Designing a nanobody against an Aeromonas endonuclease domain

The target is a PD(D/E)XK endonuclease domain-containing protein from Aeromonas.

Target sequence: MDNRTIGDAGEYLVAFHLSRRGLSTALMNAGTKGVDILVTDDGKSVVSIQVKTSQGKSQPRQWMVGKHQPSPSANFFYVFCNIWEDLHSEPEMLVVPSDHVSRSVDWNAKVPLFKIQPEEKEKYQDNWNQILCCFSKQQD

Starting nanobody, numbered sequentially rather than by an antibody scheme: DVQLQESGGGLVQAGGSLRLSCAASGSNSPFLAMGWWRQAPGKEREFVARITTYGITLLADSVKGRFTISIDSAENTLALQMNRLKPEDTAVYYCFALDVDLYWGQGTQVTVSS

Computed backbone of the complex, before any changes:
């Protein structure tokens, strides 16, 4: 599976999870840097999302985040996805605040990587409430 | 057992100030975020302010410049300083805290008289 198809799958999964929870989503054009998805409930408040997708790897899980360190914001999140080569396995999805990504990545590295530690994973895995609470919504 | 307890609400004249507090108990780890929502009678719940574990804040446009949100890390207590209060700030104010789950307080009444 090529990298573009894997990336598209990750973005569609994020949009699916947010849309099924009652939020409006817009996928950004390929030329828009740093934001893949915009999310709103009322057309006024907006949450920005950057999606990073990998395929089937051993632990610890890691993702390339690009060379540009983000300006942290309470309305900007990364979603890190892992799509297993085994199609019967559910994708991994980590919802991570931009301030955590900004602080935890070595942006001076040749290839900046976000690495998830096993003890941190429970905090971010499938934690869509971080985005929903921006709009007075809750997970089931 | 996470429990949130709001305090500091009450009646105040327009132009006055109030300081709300929210004490959190029963958590073994720091929350990812804490904040405030409010609800006036007959209206939908409205976002007021949020602060993240790293101290990044967000305030609703309607309260920017008047309200300040902070955390006292020594007492694990969330505070909302409300200045230059207006009658339209009249509402029940609910504290929330987020880790994997989203927790809500019982609410505290703020009434701003003209």
């Amino acid at each position: 599976m090529d990298n573009r198809t894997i990336g598209d799958a990750g973005e569609y999964l994020v949009a699916f999870h947010l849309s099924r929870r009652g939020l409006s989503t817009a996928l950004m054009n390929a030329g828009t840097k740093g934001v893949d998805i915009l999310v709103t409930d009322d057309g006024k408040s907006v949450v920005s999302i950057q999606v990073k997708t990998s395929q089937g790897k051993s632990q610890p899980r890691q993702w390339m985040v690009g060379k540009h360190q983000p300006s942290p914001s309470a309305n900007f999140f990364y979603v890190f996805c892992n799509i297993w080569e085994d199609l019967h396995s559910e994708p991994e999805m980590l919802v991570v605040p931009s301030d955590h990504v900004s602080r935890s990545v070595d942006w001076n590295a040749k290839v900046p990587l976000f690495k998830i530690q096993p003890e941190e994973k429970e905090k971010y895995q499938d934690n869509w409430n971080q985005i929903l609470c921006c709009f007075s919504k809750q997970q089931d | 057992d996470v429990q949130l307890q709001e305090s500091g609400g009450g009646l105040v004249q327009a132009g006055g100030s109030l300081r709300l507090s929210c004490a959190a108990s029963g958590s073994n780890s720091p929350f990812l975020a804490m904040g405030w929502w409010r609800q006036a009678p007959g209206k939908e719940r409205e976002f007021v302010a949020r602060i993240t574990t790293y101290g990044i804040t967000l305030l609703a446009d309607s309260v920017k410049g008047r309200f300040t949100i902070s955390i006292d890390s020594a007492e694990n207590t969330l505070a909302l300083q409300m200045n230059r209060l207006k009658p339209e700030d009249t509402a029940v104010y609910y504290c929330f805290a987020l880790d994997v789950d989203l927790y809500w307080g019982q609410g505290t009444q703020v009434t701003v008289s003209s």

Every structure and binding outcome here is a computer prediction, and none has been measured.

The first step is R50Q, in the binder's CDR2. The variant's affinity probably sinks below that of the starting design. Glutamine is shorter than arginine and lacks its charge, but neither version has a reliable pose on the target, so no particular contact can be blamed. The starting sequence remains the working design.

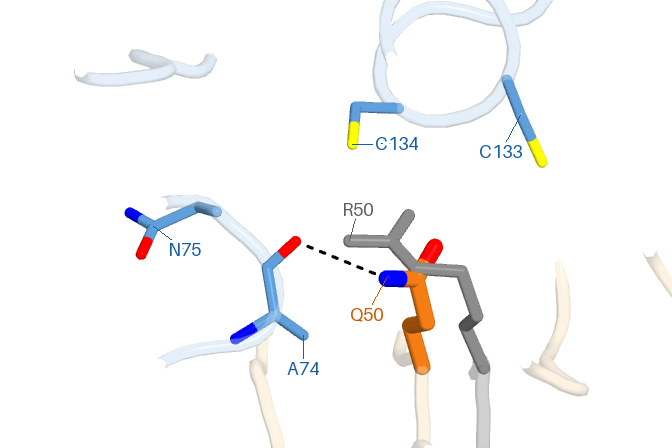
R50Q near target Ala74, Asn75, Cys133 and Cys134, with the old side chain in gray, the new one in orange and target residues in blue. The close-ups each come from a single predicted structure, whose polar contacts are dashed; the text goes by what most predictions agree on, which may be fewer bonds.

The next step is L98A, in CDR3. The model reports impaired binding. Alanine removes most of leucine's hydrophobic surface, though with the pose still uncertain we cannot say what that surface touches. Leu98 stays.

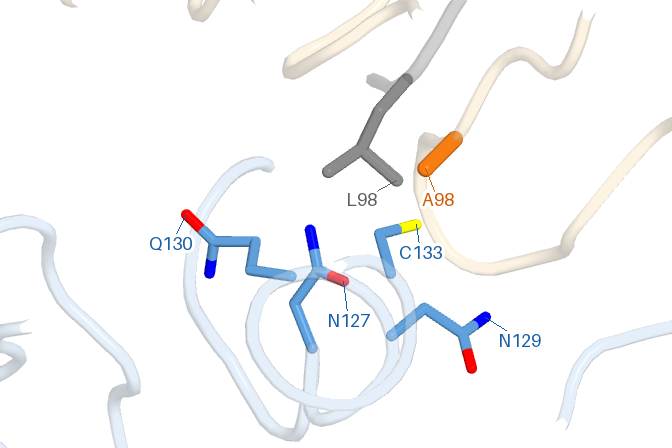
L98A with target Asn127, Asn129, Gln130 and Cys133.

Back in CDR2, Y54N is predicted to be harmful to binding. A small polar amide replaces an aromatic ring, and again there is no trustworthy pose to explain the result. Tyr54 is retained.

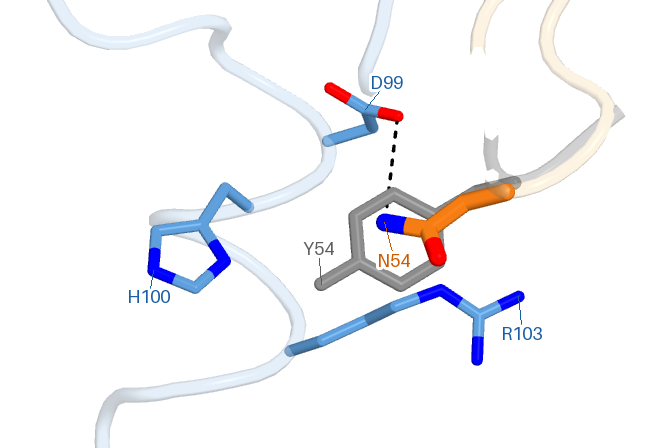
Y54N with target Asp99, His100 and Arg103.

The D99I variant, altered in CDR3, is expected to lose affinity. It trades a negative charge for a branched hydrocarbon without settling the nanobody on the target, so the binder keeps Asp99.

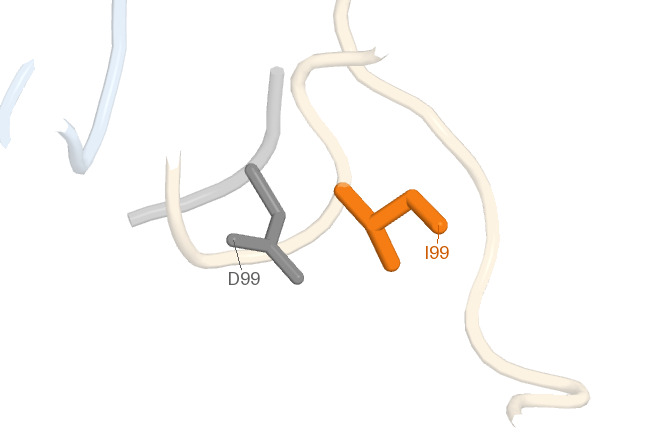
D99I, with the old binder laid onto the new pose and no target residue close enough to draw.

T52Y/L58I/L98A combines two CDR2 substitutions with the alanine seen earlier. Its affinity probably falls below that of the working design. The pose remains unresolved. L98A is unfavorable alone, so this step says little about its companions, and none is kept.

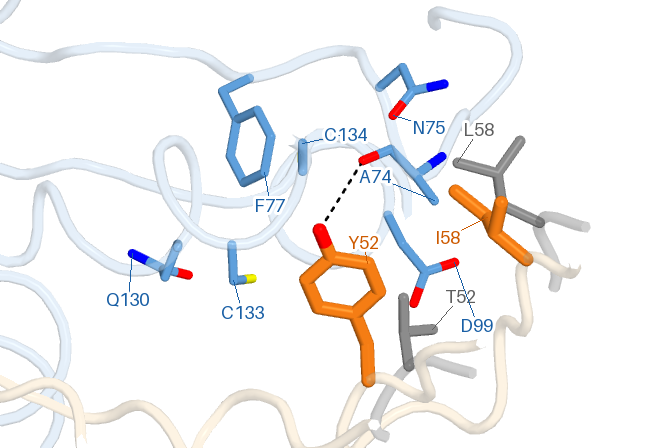
T52Y and L58I with target Ala74, Asn75, Phe77, Asp99 and Cys134 among the nearby residues.

For L98Y, the model reports weaker binding. A large aromatic side chain gives no dependable pose, just as a very small one gives none. The working design is still the starting sequence.

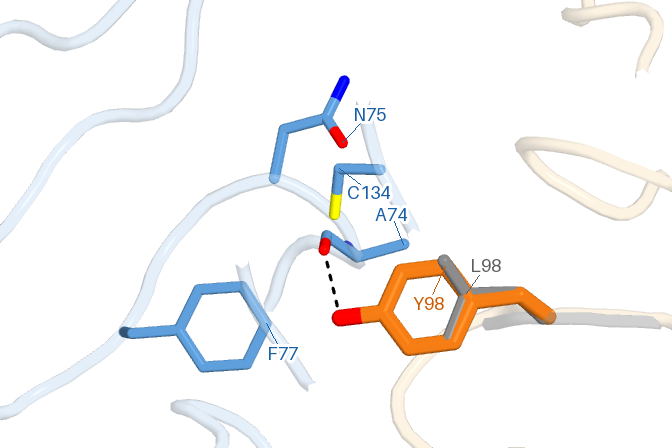
L98Y, with the old binder laid onto the new pose, near target Ala74, Asn75, Phe77 and Cys134.

At the same position, L98V is predicted to benefit binding. A credible pose now appears, with binder Val98 resting against Asn129, Gln130 and Cys133 in a target helix. Alanine, leucine and tyrosine all fare worse, which suggests that this spot needs some hydrophobic bulk but has little room. Valine, short and branched close to the backbone, fits that description. L98V enters the working design.

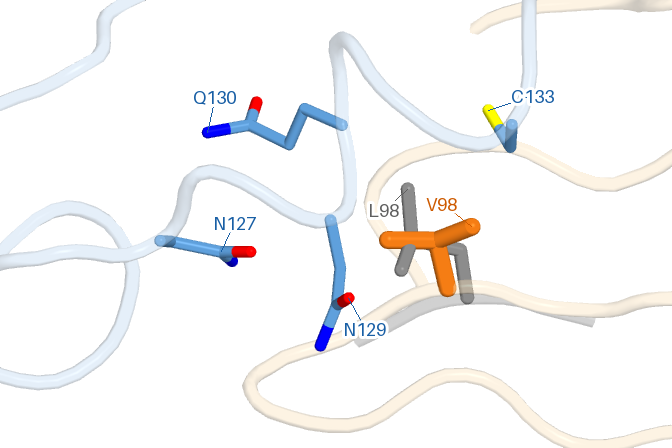
L98V with target Asn127, Asn129, Gln130 and Cys133.

The F96M variant, also in CDR3, is expected to gain a great deal of affinity. Both phenylalanine and methionine lie against target Cys133, so the new contacts arise elsewhere: binder Leu58 meets target Asn75, and the backbone of binder Val100 hydrogen-bonds to target Asn129. A flexible methionine may accommodate the cysteine more easily than a rigid ring, letting the whole nanobody seat better. F96M is carried forward.

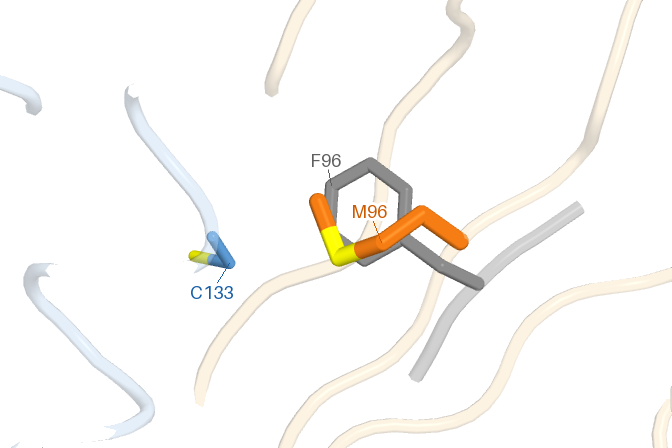
F96M beside target Cys133.

L32Y/D101S/L102I changes CDR1 and CDR3 together. Its affinity probably drops far below that of the working design. Binder Leu32 touches target Lys123, Tyr124 and Gln130, whereas tyrosine keeps only Gln130. Binder Asp101 hydrogen-bonds to target Gln139, whereas serine merely grazes Asn129. Ile102 also gives up Gln139 while staying on Asn129 and Cys133. Elsewhere, binder Thr52 gains contact with target Asp99, but binder Arg50 loses its hydrogen bond to target Asn75. The losses plausibly add up, though we cannot apportion them, and the set is discarded.

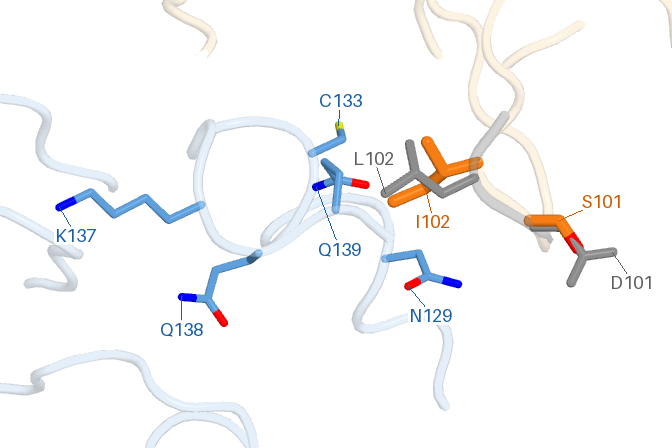
L102I and D101S with target Asn129, Cys133, Lys137, Gln138 and Gln139.

For L32D/I56L/L102I, the model reports improved binding. Binder Asp32 keeps leucine's neighbors, adds target Pro97, forms a salt bridge with Lys123 and hydrogen-bonds to Tyr124 and Gln130. A carboxylate suits this cluster of a positive charge and hydrogen-bond donors. In CDR2, Leu56 adds target Pro72 to the existing Ser73 and Asp99 contacts, while Ile102 exchanges target Gln139 for the hydrophobic Leu132. Binder Thr52 now meets target Asp99, and the backbone of the binder's own Asp99 bonds to target Gln130.

As in the previous step, L102I is present and the bond from binder Arg50 to target Asn75 is lost, so neither feature decides the outcome alone. Asp32 offers the most appealing explanation, but no variant isolates it. All three substitutions join the working design.

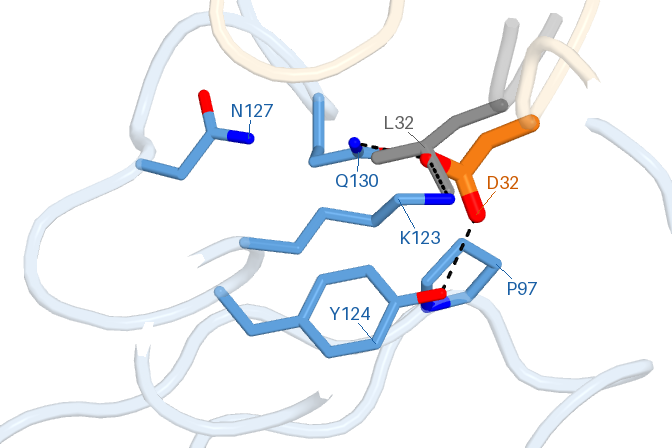
L32D with target Pro97, Lys123, Tyr124, Asn127 and Gln130.

D32Y/T52I/V98L is predicted to be very harmful to binding. The nanobody no longer has a well-defined pose. Tyrosine removes the charge paired with target Lys123, isoleucine removes the hydroxyl with which binder Thr52 can bond to target Asp99, and leucine reverses the earlier gain at position 98. Any of these could contribute, and none is adopted.

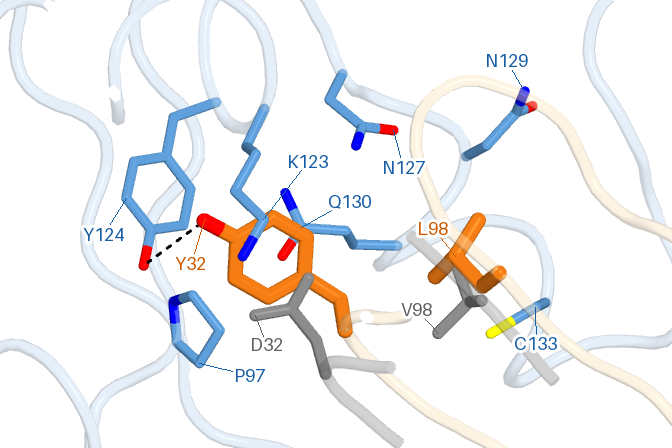
D32Y and V98L with target Pro97, Lys123, Tyr124, Asn127, Asn129, Gln130 and Cys133.

The D99L variant is expected to lose affinity. Binder residue 99 keeps its backbone hydrogen bonds to target Asn127 and Gln130, and leucine adds contact with Lys123, while binder Val98 shifts from target Asn129 to Gln130. An added contact is evidently no guarantee of a gain. Since isoleucine also fares poorly here, aspartate's charge may be useful near the lysine, even without a direct salt bridge. Asp99 stays.

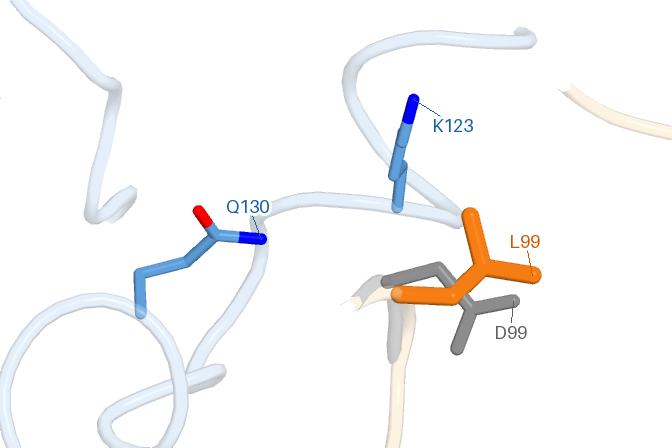
D99L with target Lys123 and Gln130.

With Y54I, affinity probably slips below that of the working design. Binder Tyr54 lies along Asp99, His100 and Arg103 of a target helix and hydrogen-bonds to His100. Isoleucine loses His100 entirely, and binder Leu56 loses touch with target Asp99. The side chain seems to take up space on a polar surface without offering a hydrogen bond in return, and it is not kept.

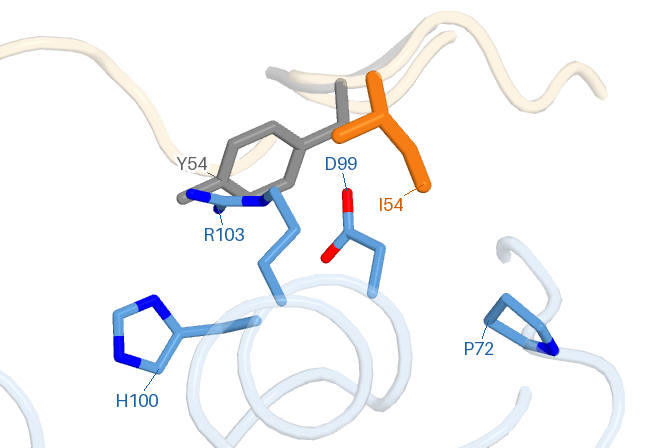
Y54I with target Pro72, Asp99, His100 and Arg103.

For Y54G, the model reports essentially unaltered binding. The ring's contacts vanish, and binder Asp32 packs less closely against target Lys123, but the glycine backbone hydrogen-bonds to target Asp99. Perhaps glycine lets the loop approach closely enough to compensate, in a way that isoleucine and asparagine do not. With no clear gain, the working design keeps Tyr54.

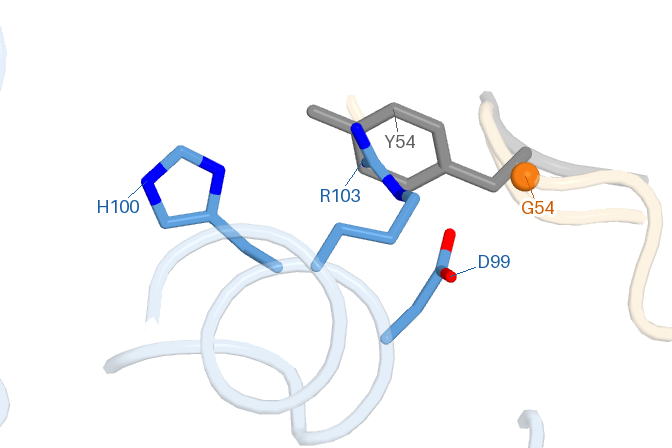
Y54G with target Asp99, His100 and Arg103.

In CDR3, V100P is predicted to be severely harmful to binding. The backbone hydrogen bond from this position to target Asn129 survives. However, the neighboring binder Asp99 loses its backbone bonds to target Asn127 and Gln130, and binder Asp32 no longer packs against target Tyr124. Proline restricts backbone geometry and probably bends the loop out of its binding shape. Val100 is retained.

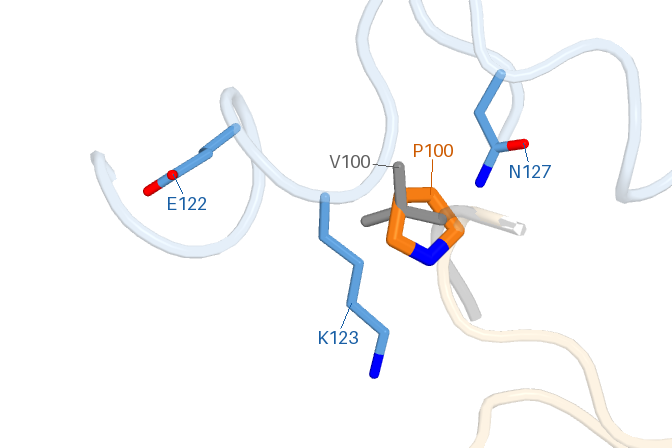
V100P with target Glu122, Lys123 and Asn127.

The T53S/Y54G/I102Q variant is expected to lose affinity. Binder Thr53 only brushes target Asp99, whereas serine hydrogen-bonds to Arg103, and Gly54 again trades the ring's contacts for a backbone bond to target Asp99. Gln102 leaves target Leu132, reaching Gln138 and bonding to the backbone of Lys137, while binder Val98 picks up target Gln130. Y54G is neutral alone, so suspicion falls on the other substitutions or on the combination. New hydrogen bonds on an exposed surface compete with water and may not repay lost hydrophobic packing. The working design is unchanged.

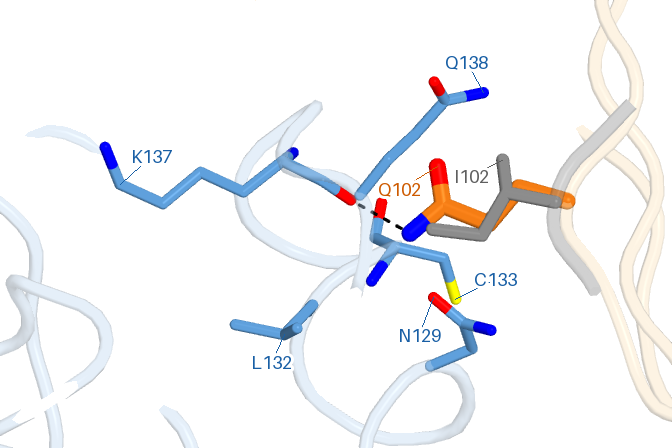
I102Q with target Asn129, Leu132, Cys133, Lys137 and Gln138.

For L56Y/T57K/V98I, affinity probably sinks far below that of the working design. Binder Tyr56 keeps target Pro72 and Asp99 but loses Ser73. Thr57 lightly touches target Ala74, whereas lysine finds no lasting partner. Ile98 adds target Gln130 to Asn129 and Cys133, and binder Tyr54 loses its hydrogen bond to target His100. All three side chains grow, so crowding is possible, but these modest contact changes do not fully explain so large a drop. The set is rejected.

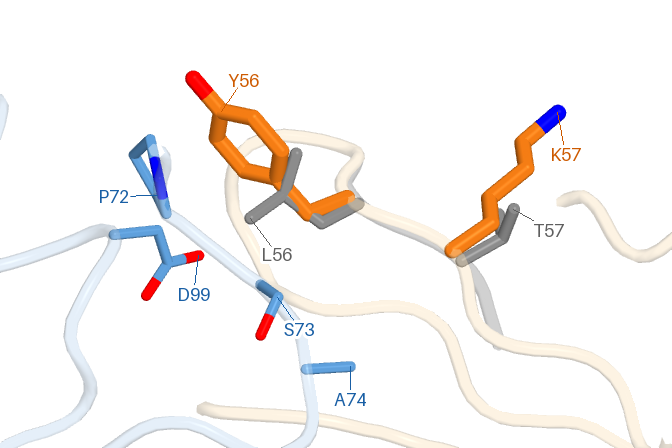
L56Y and T57K with target Pro72, Ser73, Ala74 and Asp99.

The best design overall is therefore L32D/I56L/F96M/L98V/L102I. It has a confidently modelled interface and is predicted to bind far better than the starting nanobody.

Final sequence: DVQLQESGGGLVQAGGSLRLSCAASGSNSPFDAMGWWRQAPGKEREFVARITTYGLTLLADSVKGRFTISIDSAENTLALQMNRLKPEDTAVYYCMAVDVDIYWGQGTQVTVSS

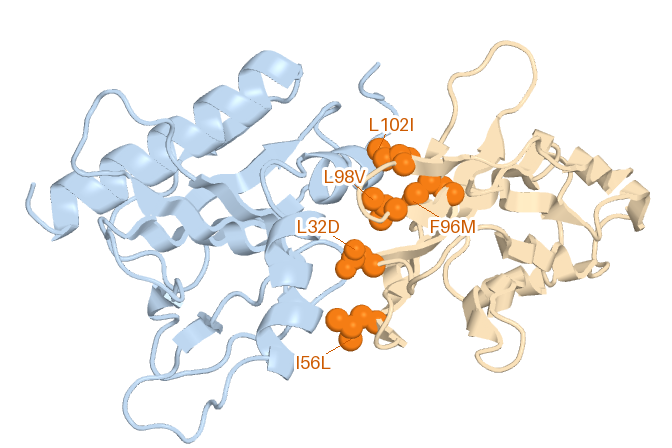
The final complex, with the target in pale blue, the binder in pale orange and side chains that differ from the start as orange spheres.

The predictions favor a binder that fits compact hydrophobic side chains against the target helix around Cys133. The best evidence supports a flexible methionine at binder position 96 and a small, branched valine at 98. Isoleucine at 102 extends this patch to target Leu132, and framework Trp37 covers target Cys134, Phe135 and Ser136. Binder Asp99 and Val100 supply backbone hydrogen bonds to target Asn127, Asn129 and Gln130. Beside them, an aspartate at binder position 32 complements target Lys123, Tyr124 and Gln130, although its benefit is seen only in combination.

In CDR2, the favored design has Arg50 bonding to the backbone of target Ala74, Thr52 bonding to target Asp99, and leucines at 56 and 58 on the target loop from Pro72 to Asn75. Binder position 54 accepts tyrosine or glycine. The predictions argue against proline at 100, leucine or isoleucine at 99, isoleucine or asparagine at 54, and side chains much smaller or larger than valine at 98. Tyrosine at 32 or 56 also deserves caution, though it appears only alongside other substitutions.